Interviewer: This site mixes nonpolar side chains with both acids and lysines, so a binder has to cover greasy surface without leaving buried charges unpaired. The target is a bacterial MBL fold metallo-hydrolase, and the binder is a nanobody.

The target sequence is: MANLSPGRGIEVKYIIITHTHLDHLGAFQEVRAKLGAPVAIHKLEAGFLPSPPELTLEDGDLVSFGTVSLKVIHTPGHSQGSLCLLSGKHLLSGDTLFPGGPGKTWTPADFEQIVRSITEKLFILPDETLVYPGHGDDTILAKEKKEFAVFSSRPRTPGLCGDVLWLSS

The starting nanobody is: QVQLQESGGGLVQPGGSLRLSCAASGSISDIKFLGWYRQPPGKQREWVATILSDGTTHYADSVKGRFAISRDNAKNTVYLQMNDLKPEDTAVYYCNAHQGFLESWGQGTQVTVSS

A model of the two together, with the target as the first chain:
Amino acid sequence: MANLSPGRGIEVKYIIITHTHLDHLGAFQEVRAKLGAPVAIHKLEAGFLPSPPELTLEDGDLVSFGTVSLKVIHTPGHSQGSLCLLSGKHLLSGDTLFPGGPGKTWTPADFEQIVRSITEKLFILPDETLVYPGHGDDTILAKEKKEFAVFSSRPRTPGLCGDVLWLSS
Amino acid sequence: QVQLQESGGGLVQPGGSLRLSCAASGSISDIKFLGWYRQPPGKQREWVATILSDGTTHYADSVKGRFAISRDNAKNTVYLQMNDLKPEDTAVYYCNAHQGFLESWGQGTQVTVSS
Repeated sequence: MANLSPGRGIEVKYIIITHTHLDHLGAFQEVRAKLGAPVAIHKLEAGFLPSPPELTLEDGDLVSFGTVSLKVIHTPGHSQGSLCLLSGKHLLSGDTLFPGGPGKTWTPADFEQIVRSITEKLFILPDETLVYPGHGDDTILAKEKKEFAVFSSRPRTPGLCGDVLWLSS
Repeated sequence: QVQLQESGGGLVQPGGSLRLSCAASGSISDIKFLGWYRQPPGKQREWVATILSDGTTHYADSVKGRFAISRDNAKNTVYLQMNDLKPEDTAVYYCNAHQGFLESWGQGTQVTVSS
């Protein structure tokens, strides 16, 4: 679950969920009650929440608060409603893109889908784009593009999915 | 929020070298993204280089092989070594840091490459 909670002394405007995971849904109601902010999620993930979101998001939507604007990018593959959020050079990638590879996929079709999401929607962004995954280390798009180029230049292993790394697969 | 101050700019002939420094007002050891941008005359600001907290470096294609970014966490300083300078490298160079989504910029230092 991704949450836009700026530093201390700032009012929380939105709780944005990039995808659903059962371990995180247990805390959802507690966080919602504490923050009092509207919940936003992609329409394809909304049914997994224990209570309805205030907002559903689609590819290309803008979420604005104050002078900050986040562009919603629908990046299916890890889940059907997975999304990334873009503000300037900052890409909140959720579980779509990590240092060295895409997020986990469960079938080869999902792997091909997440690769299309990344290449068609994320790799068109500038090289200096800073990438902030839902967990683990951050990366920069320049690095991921170069490693993907190496991956794409090699014969693809049939049936590839799971935890894939660009340079090791 | 960290404050940044660049130095080391100046006038240099084509093929020459300059080293820019960016002094930070506080610790940079936990800052994940430090970088340099430049604004050529009459153009928009453009990315030059980024160094991550693990020391890995990334460069715009136009400067790769000629420029080297580094960080000295003990001195809270980021450097840009610029070699084989060309007239198109003429710009105001800005140091940049990200503390989460808080973005800090220096005031800039002028680099002019001219014969």

How do they meet?

Designer: Every structure and binding change here is a computer prediction, with no laboratory measurement behind it. Numbering runs sequentially along each chain, without an antibody scheme.

The nanobody's Phe33, in CDR1, lies against target Leu130, Tyr132, Asp138 and Thr139, while its Lys32 forms a salt bridge with target Asp138. In CDR2, Thr50 and His58 meet target Ile140. In CDR3, Phe101 covers target Leu92 and Tyr132, and His98 and Glu103 join framework Tyr37 around target Lys89.

Interviewer: What happens with aspartate 54 to arginine and phenylalanine 101 to leucine?

Designer: Predicted affinity falls sharply, and no reliable pose emerges. Asp54, in CDR2, has no steady partner to lose, whereas Phe101 gives up a ring that rests on the target's strands. That makes the leucine a suspect, but this candidate cannot separate the two mutations.

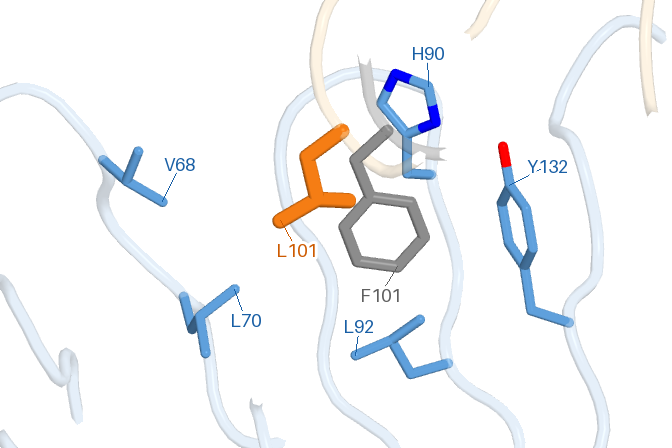
Phenylalanine 101 to leucine near target His90, Leu92 and Tyr132, with the old side chain gray, the new one orange and target residues blue. Throughout, dashed lines are the polar contacts of just the one model drawn; only those that persist from model to model count as bonds in the text.

Interviewer: And aspartate 54 to arginine alone?

Designer: The modelled interaction gets weaker. Arg54 forms a salt bridge with target Asp137, but the binder's Phe101 loses contact with target Tyr132, and an exposed ion pair may not repay that lost packing. The drop is milder than before, which suggests Leu101 adds harm of its own. The starting design remains the parent sequence.

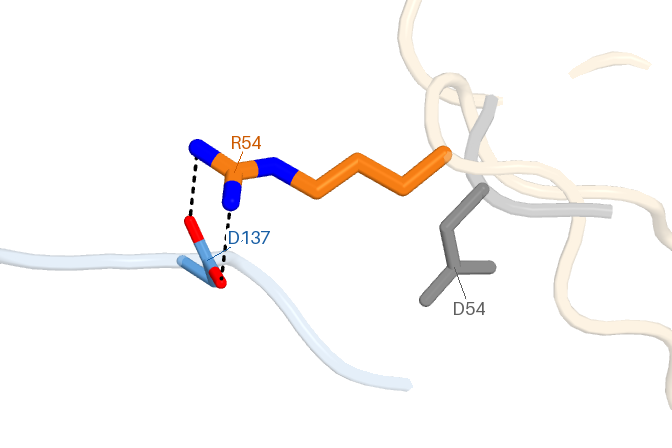
Aspartate 54 to arginine beside target Asp137.

Interviewer: What about phenylalanine 33 to leucine, threonine 50 to serine, leucine 52 to isoleucine and tyrosine 59 to tryptophan?

Designer: Predicted binding is greatly reduced, with no dependable placement of the nanobody. Phe33 and Thr50 both shrink where they touch the target, so lost packing is plausible. Leu52 only grazes target Ile140 and Tyr59 has no consistent contact, but none of the four can be singled out.

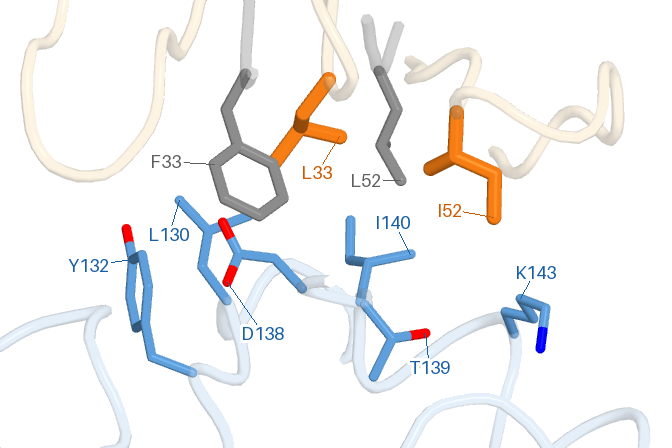
Phenylalanine 33 to leucine and leucine 52 to isoleucine near target Leu130, Tyr132, Thr139 and Ile140.

Interviewer: Suppose aspartate 54 to arginine comes with histidine 58 to valine?

Designer: Predicted affinity rises substantially, and this becomes the parent sequence. Val58 keeps the histidine's contacts with target Ile140 and Lys143 and adds Ala142. The binder's Trp47 now reaches target Ile140 and Ala142, its Leu52 meets target Thr139, and Arg54 again pairs with target Asp137. Since the arginine alone is unfavorable, the valine makes the difference. A compact nonpolar side chain probably lets this face settle closer to the target's helix.

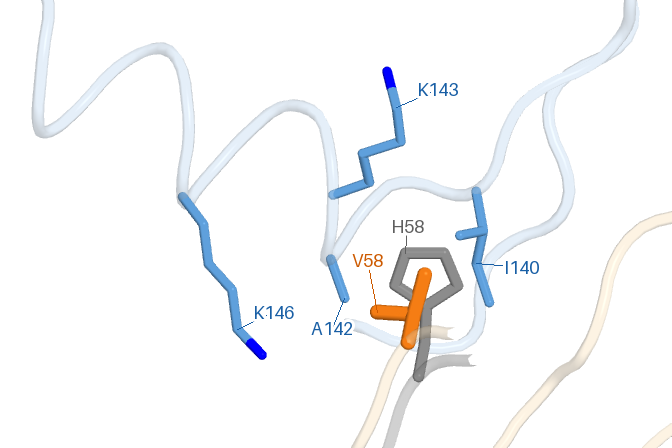
Histidine 58 to valine near target Ile140, Ala142, Lys143 and Lys146.

Interviewer: How does leucine 52 to valine fare?

Designer: It weakens the modelled interaction. Leu52 rests on target Thr139, while valine only brushes Asp138. With one carbon fewer, it seems too short to reach the same surface, so leucine stays.

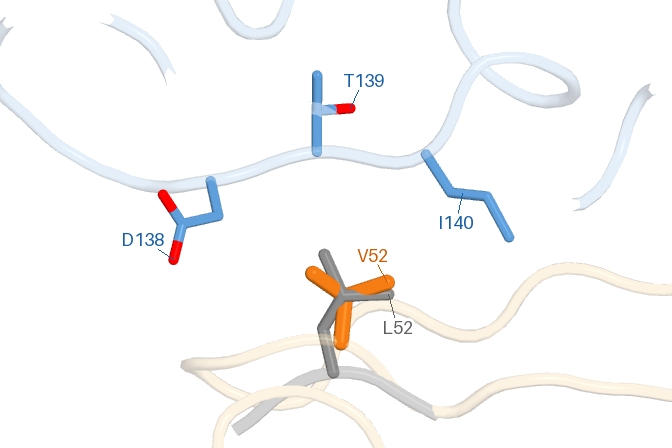
Leucine 52 to valine near target Asp138, Thr139 and Ile140.

Interviewer: And histidine 98 to phenylalanine?

Designer: Predicted binding is essentially unchanged. The new ring keeps the contacts with target His90 and Leu130 but drops Lys89. Histidine's polar nitrogens appear dispensable here, though the parent sequence keeps His98.

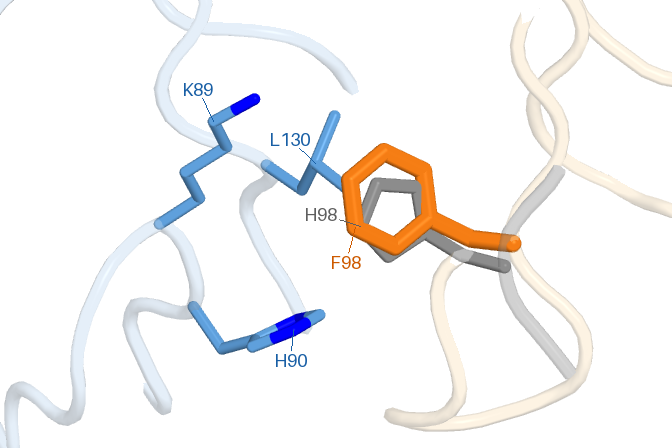
Histidine 98 to phenylalanine near target Lys89, His90 and Leu130.

Interviewer: Take valine 58 to leucine, histidine 98 to phenylalanine, phenylalanine 101 to tyrosine and glutamate 103 to isoleucine together.

Designer: The modelled interaction gets much weaker, and the nanobody lands elsewhere. Its Tyr101 hydrogen-bonds to target Lys13 and Ser64, its Phe98 lies on target Lys13, Tyr14 and Pro38, and its Leu58 meets target Pro52 and Glu54. Isoleucine cannot replace Glu103's salt bridge to target Lys89, which may help dislodge the original pose. New contacts on another surface need not mean a better design.

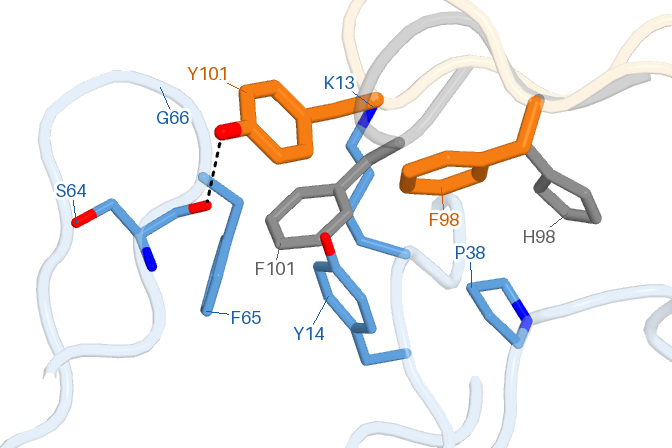
Phenylalanine 101 to tyrosine and histidine 98 to phenylalanine near target Lys13, Tyr14, Pro38 and Ser64, with the earlier binder overlaid on this candidate's pose.

Interviewer: What do phenylalanine 33 to valine and glutamate 103 to tyrosine do?

Designer: They bring a steep fall in predicted affinity and leave the pose uncertain. Valine offers much less surface to target Leu130 and Tyr132, and tyrosine has no charge for target Lys89. Either loss could be responsible.

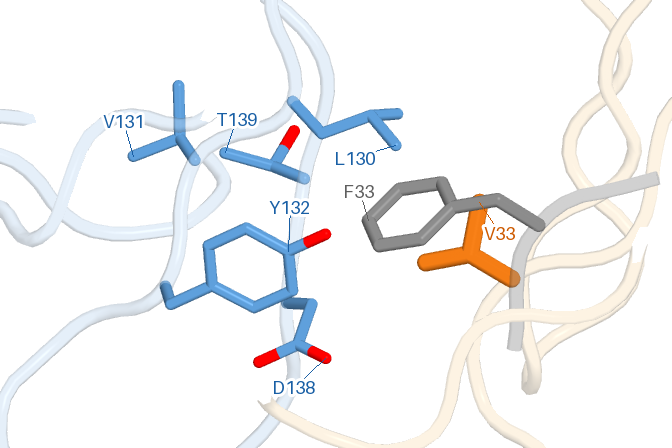
Phenylalanine 33 to valine near target Leu130, Tyr132, Asp138 and Thr139.

Interviewer: How about lysine 32 to histidine with phenylalanine 33 to tryptophan?

Designer: Predicted binding is reduced. Trp33 keeps the phenylalanine's partners and hydrogen-bonds to the backbone of target Thr139. His32, however, trades the salt bridge with target Asp138 for packing and a backbone hydrogen bond. The binder's Trp47 also leaves target Ile140, and its Arg54 stops packing against target Asp137. The missing charge or the bulkier ring could explain the result.

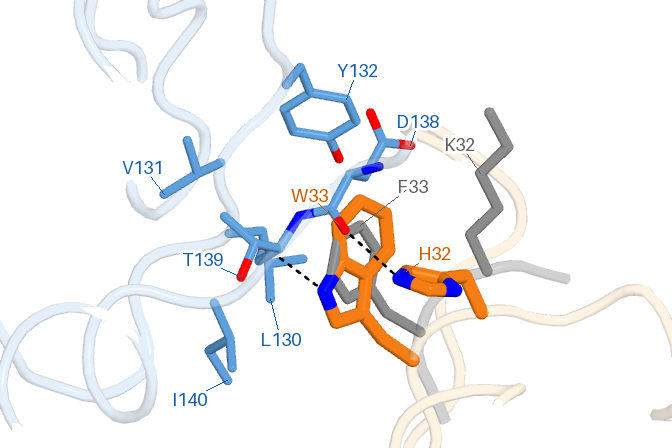
Phenylalanine 33 to tryptophan and lysine 32 to histidine near target Leu130, Tyr132, Asp138 and Thr139.

Interviewer: Consider phenylalanine 33 to leucine, threonine 50 to asparagine, leucine 52 to phenylalanine and phenylalanine 101 to lysine.

Designer: The modelled interaction is far weaker, and no convincing complex forms. Both rings that cover target Tyr132 are replaced, one by a charge that would face Leu92. Those are plausible costs, though the CDR2 mutations beside target Thr139 and Ile140 may contribute.

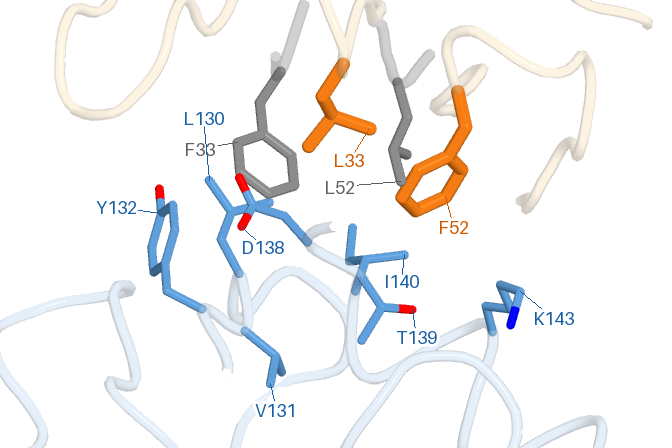
Phenylalanine 33 to leucine and leucine 52 to phenylalanine near target Leu130, Tyr132, Thr139 and Ile140.

Interviewer: And lysine 32 to tyrosine, threonine 56 to proline, histidine 98 to asparagine and phenylalanine 101 to glutamate?

Designer: Predicted affinity drops heavily, again without a trustworthy pose. Tyr32 cannot form a salt bridge with target Asp138, and Glu101 would put a carboxylate against nonpolar surface. Proline may also distort CDR2 where Thr56 touches target Lys143. Their separate effects are unknown.

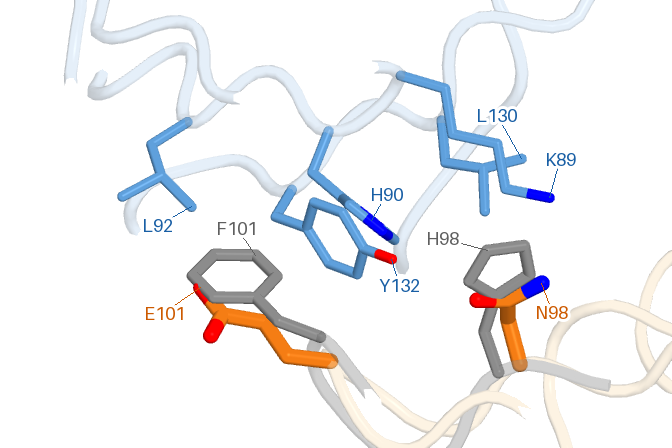
Histidine 98 to asparagine and phenylalanine 101 to glutamate near target Lys89, His90, Leu92 and Tyr132.

Interviewer: What if the mutations are phenylalanine 33 to serine and phenylalanine 101 to serine?

Designer: Predicted binding is severely reduced, and the nanobody finds no clear position. Small polar serines can hardly cover target Leu92, Leu130 and Tyr132. With nothing else changed, at least one of the two rings evidently matters.

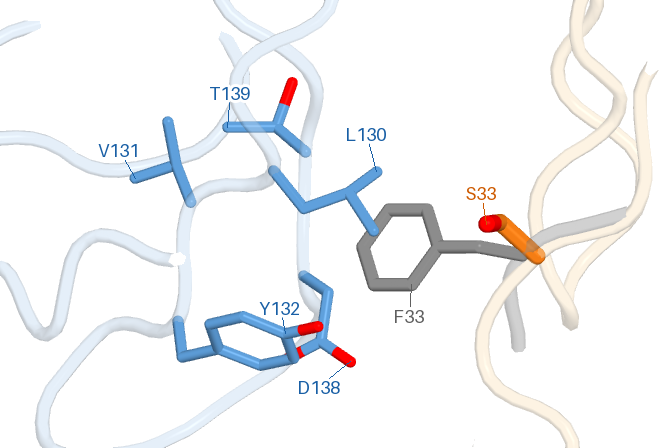
Phenylalanine 33 to serine near target Leu130, Tyr132, Asp138 and Thr139.

Interviewer: What does lysine 32 to arginine do?

Designer: The modelled interaction gets stronger, so Arg32 enters the parent sequence. It keeps the salt bridge with target Asp138 and also lies against Tyr132. Its flat guanidinium group probably suits a spot where an acid adjoins an aromatic ring. Nearby, the binder's Phe101 shifts from target Tyr132 to Ser87, its Phe33 leaves target Thr139, and its Leu52 gains target Asp138.

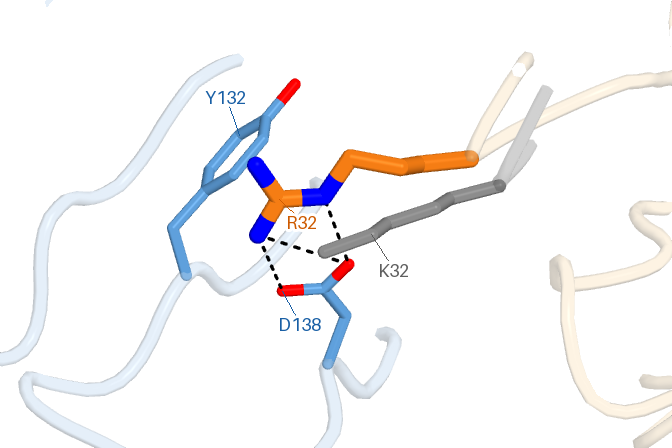
Lysine 32 to arginine beside target Tyr132 and Asp138.

Interviewer: And threonine 50 to tyrosine with leucine 52 to tyrosine?

Designer: There is a large fall in predicted affinity. Both rings find contacts, Tyr50 with target Leu130 and Ile140, and Tyr52 with target Thr139 and Ile140. Yet the binder's Thr56 and Val58 both lose target Lys143. The added bulk may prop CDR2 away from the helix.

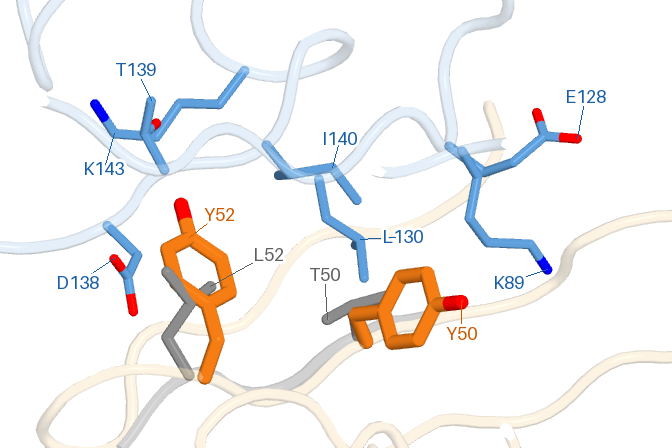
Leucine 52 to tyrosine and threonine 50 to tyrosine near target Leu130, Thr139, Ile140 and Lys143.

Interviewer: What comes of threonine 50 to valine, valine 58 to threonine, glycine 100 to threonine and phenylalanine 101 to methionine?

Designer: The modelled interaction weakens greatly. Val50 still meets target Ile140, and Thr100, like the glycine, only skims the surface. But Met101 retains just target His90, losing Ser87 and Leu92. Thr58 loses target Lys143, and the binder's Asp61 loses its salt bridge with target Lys146. The interface seems to loosen at both ends.

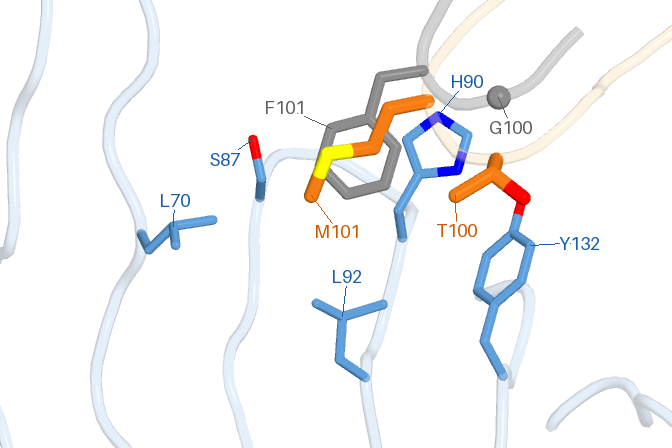
Phenylalanine 101 to methionine and glycine 100 to threonine near target Ser87, His90, Leu92 and Tyr132.

Interviewer: How about arginine 32 to tyrosine, phenylalanine 33 to tryptophan, leucine 52 to lysine and glycine 100 to asparagine?

Designer: Predicted binding is much reduced, with no credible pose to inspect. The charge facing target Asp138 disappears from position 32, the neighboring ring grows, and a lysine replaces the leucine on target Thr139. Any of these, or reduced flexibility in CDR3, might be the cause.

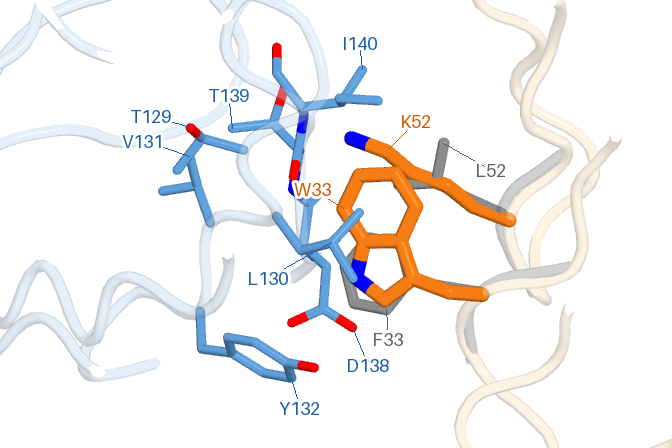
Phenylalanine 33 to tryptophan and leucine 52 to lysine near target Leu130, Tyr132, Asp138 and Thr139, with the candidate overlaid on the parent sequence's pose.

Interviewer: And aspartate 30 to serine, isoleucine 31 to methionine, serine 53 to arginine and histidine 98 to valine?

Designer: Predicted affinity rises, and all four mutations are kept. Positions 30, 31 and 53 have no steady target contact before or after. Val98 touches target Tyr132 in place of Lys89, His90 and Leu130. The binder's Asn96 now hydrogen-bonds to target Lys89, while its Phe33 regains target Thr139 and its Phe101 regains target Tyr132. A few contacts go, including a backbone hydrogen bond from binder Tyr59 to target Lys146. The smaller valine may let its neighbors settle, but indirect effects of the other three remain possible.

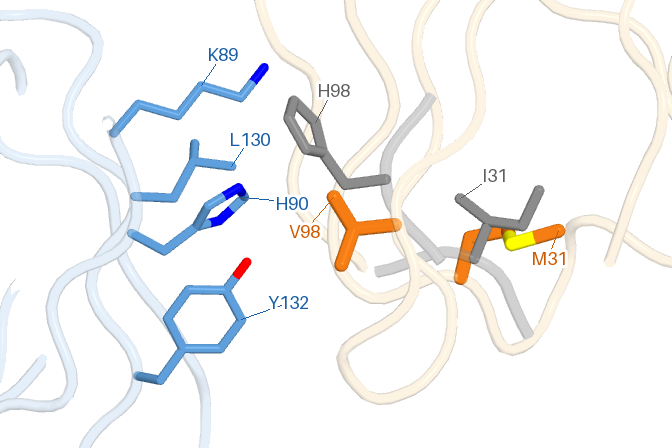
Histidine 98 to valine and isoleucine 31 to methionine, shown with target Lys89, His90, Leu130 and Tyr132.

Interviewer: Which design is best overall?

Designer: That candidate, whose predicted binding is greatly improved over the start and whose modelled interface is confident. It carries Ser30, Met31, Arg32, Arg53, Arg54, Val58 and Val98.

Its sequence is: QVQLQESGGGLVQPGGSLRLSCAASGSISSMRFLGWYRQPPGKQREWVATILRRGTTVYADSVKGRFAISRDNAKNTVYLQMNDLKPEDTAVYYCNAVQGFLESWGQGTQVTVSS

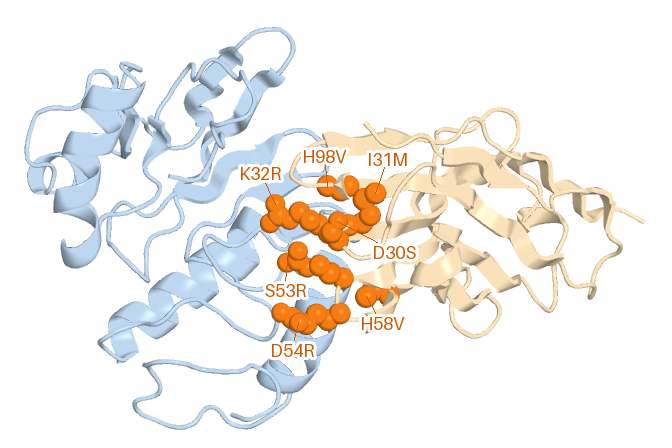
The whole final complex, with the target pale blue, the binder pale orange and side chains that differ from the start as orange spheres.

Interviewer: So what does this target want from a binder?

Designer: The predictions favor phenylalanines at binder positions 33 and 101, covering target Leu92, Leu130 and Tyr132. Every candidate replacing either does worse, though always alongside other mutations. They also favor arginine at 32, serving target Asp138 and Tyr132 together, and a compact valine at 58, which leaves Trp47 close to target Ile140 and Ala142. Leucine's reach suits position 52, while 98 accepts histidine, phenylalanine or valine.

Around that core, the best model pairs target Lys89 with binder Tyr37, Asn96 and Glu103, target Lys146 with binder Asp61, and target Asp137 with binder Arg54, although that last salt bridge brings no predicted gain alone. The things to avoid are small or charged replacements for the two rings, paired bulky aromatics at 50 and 52, and combinations that remove the charge at 32 or 103.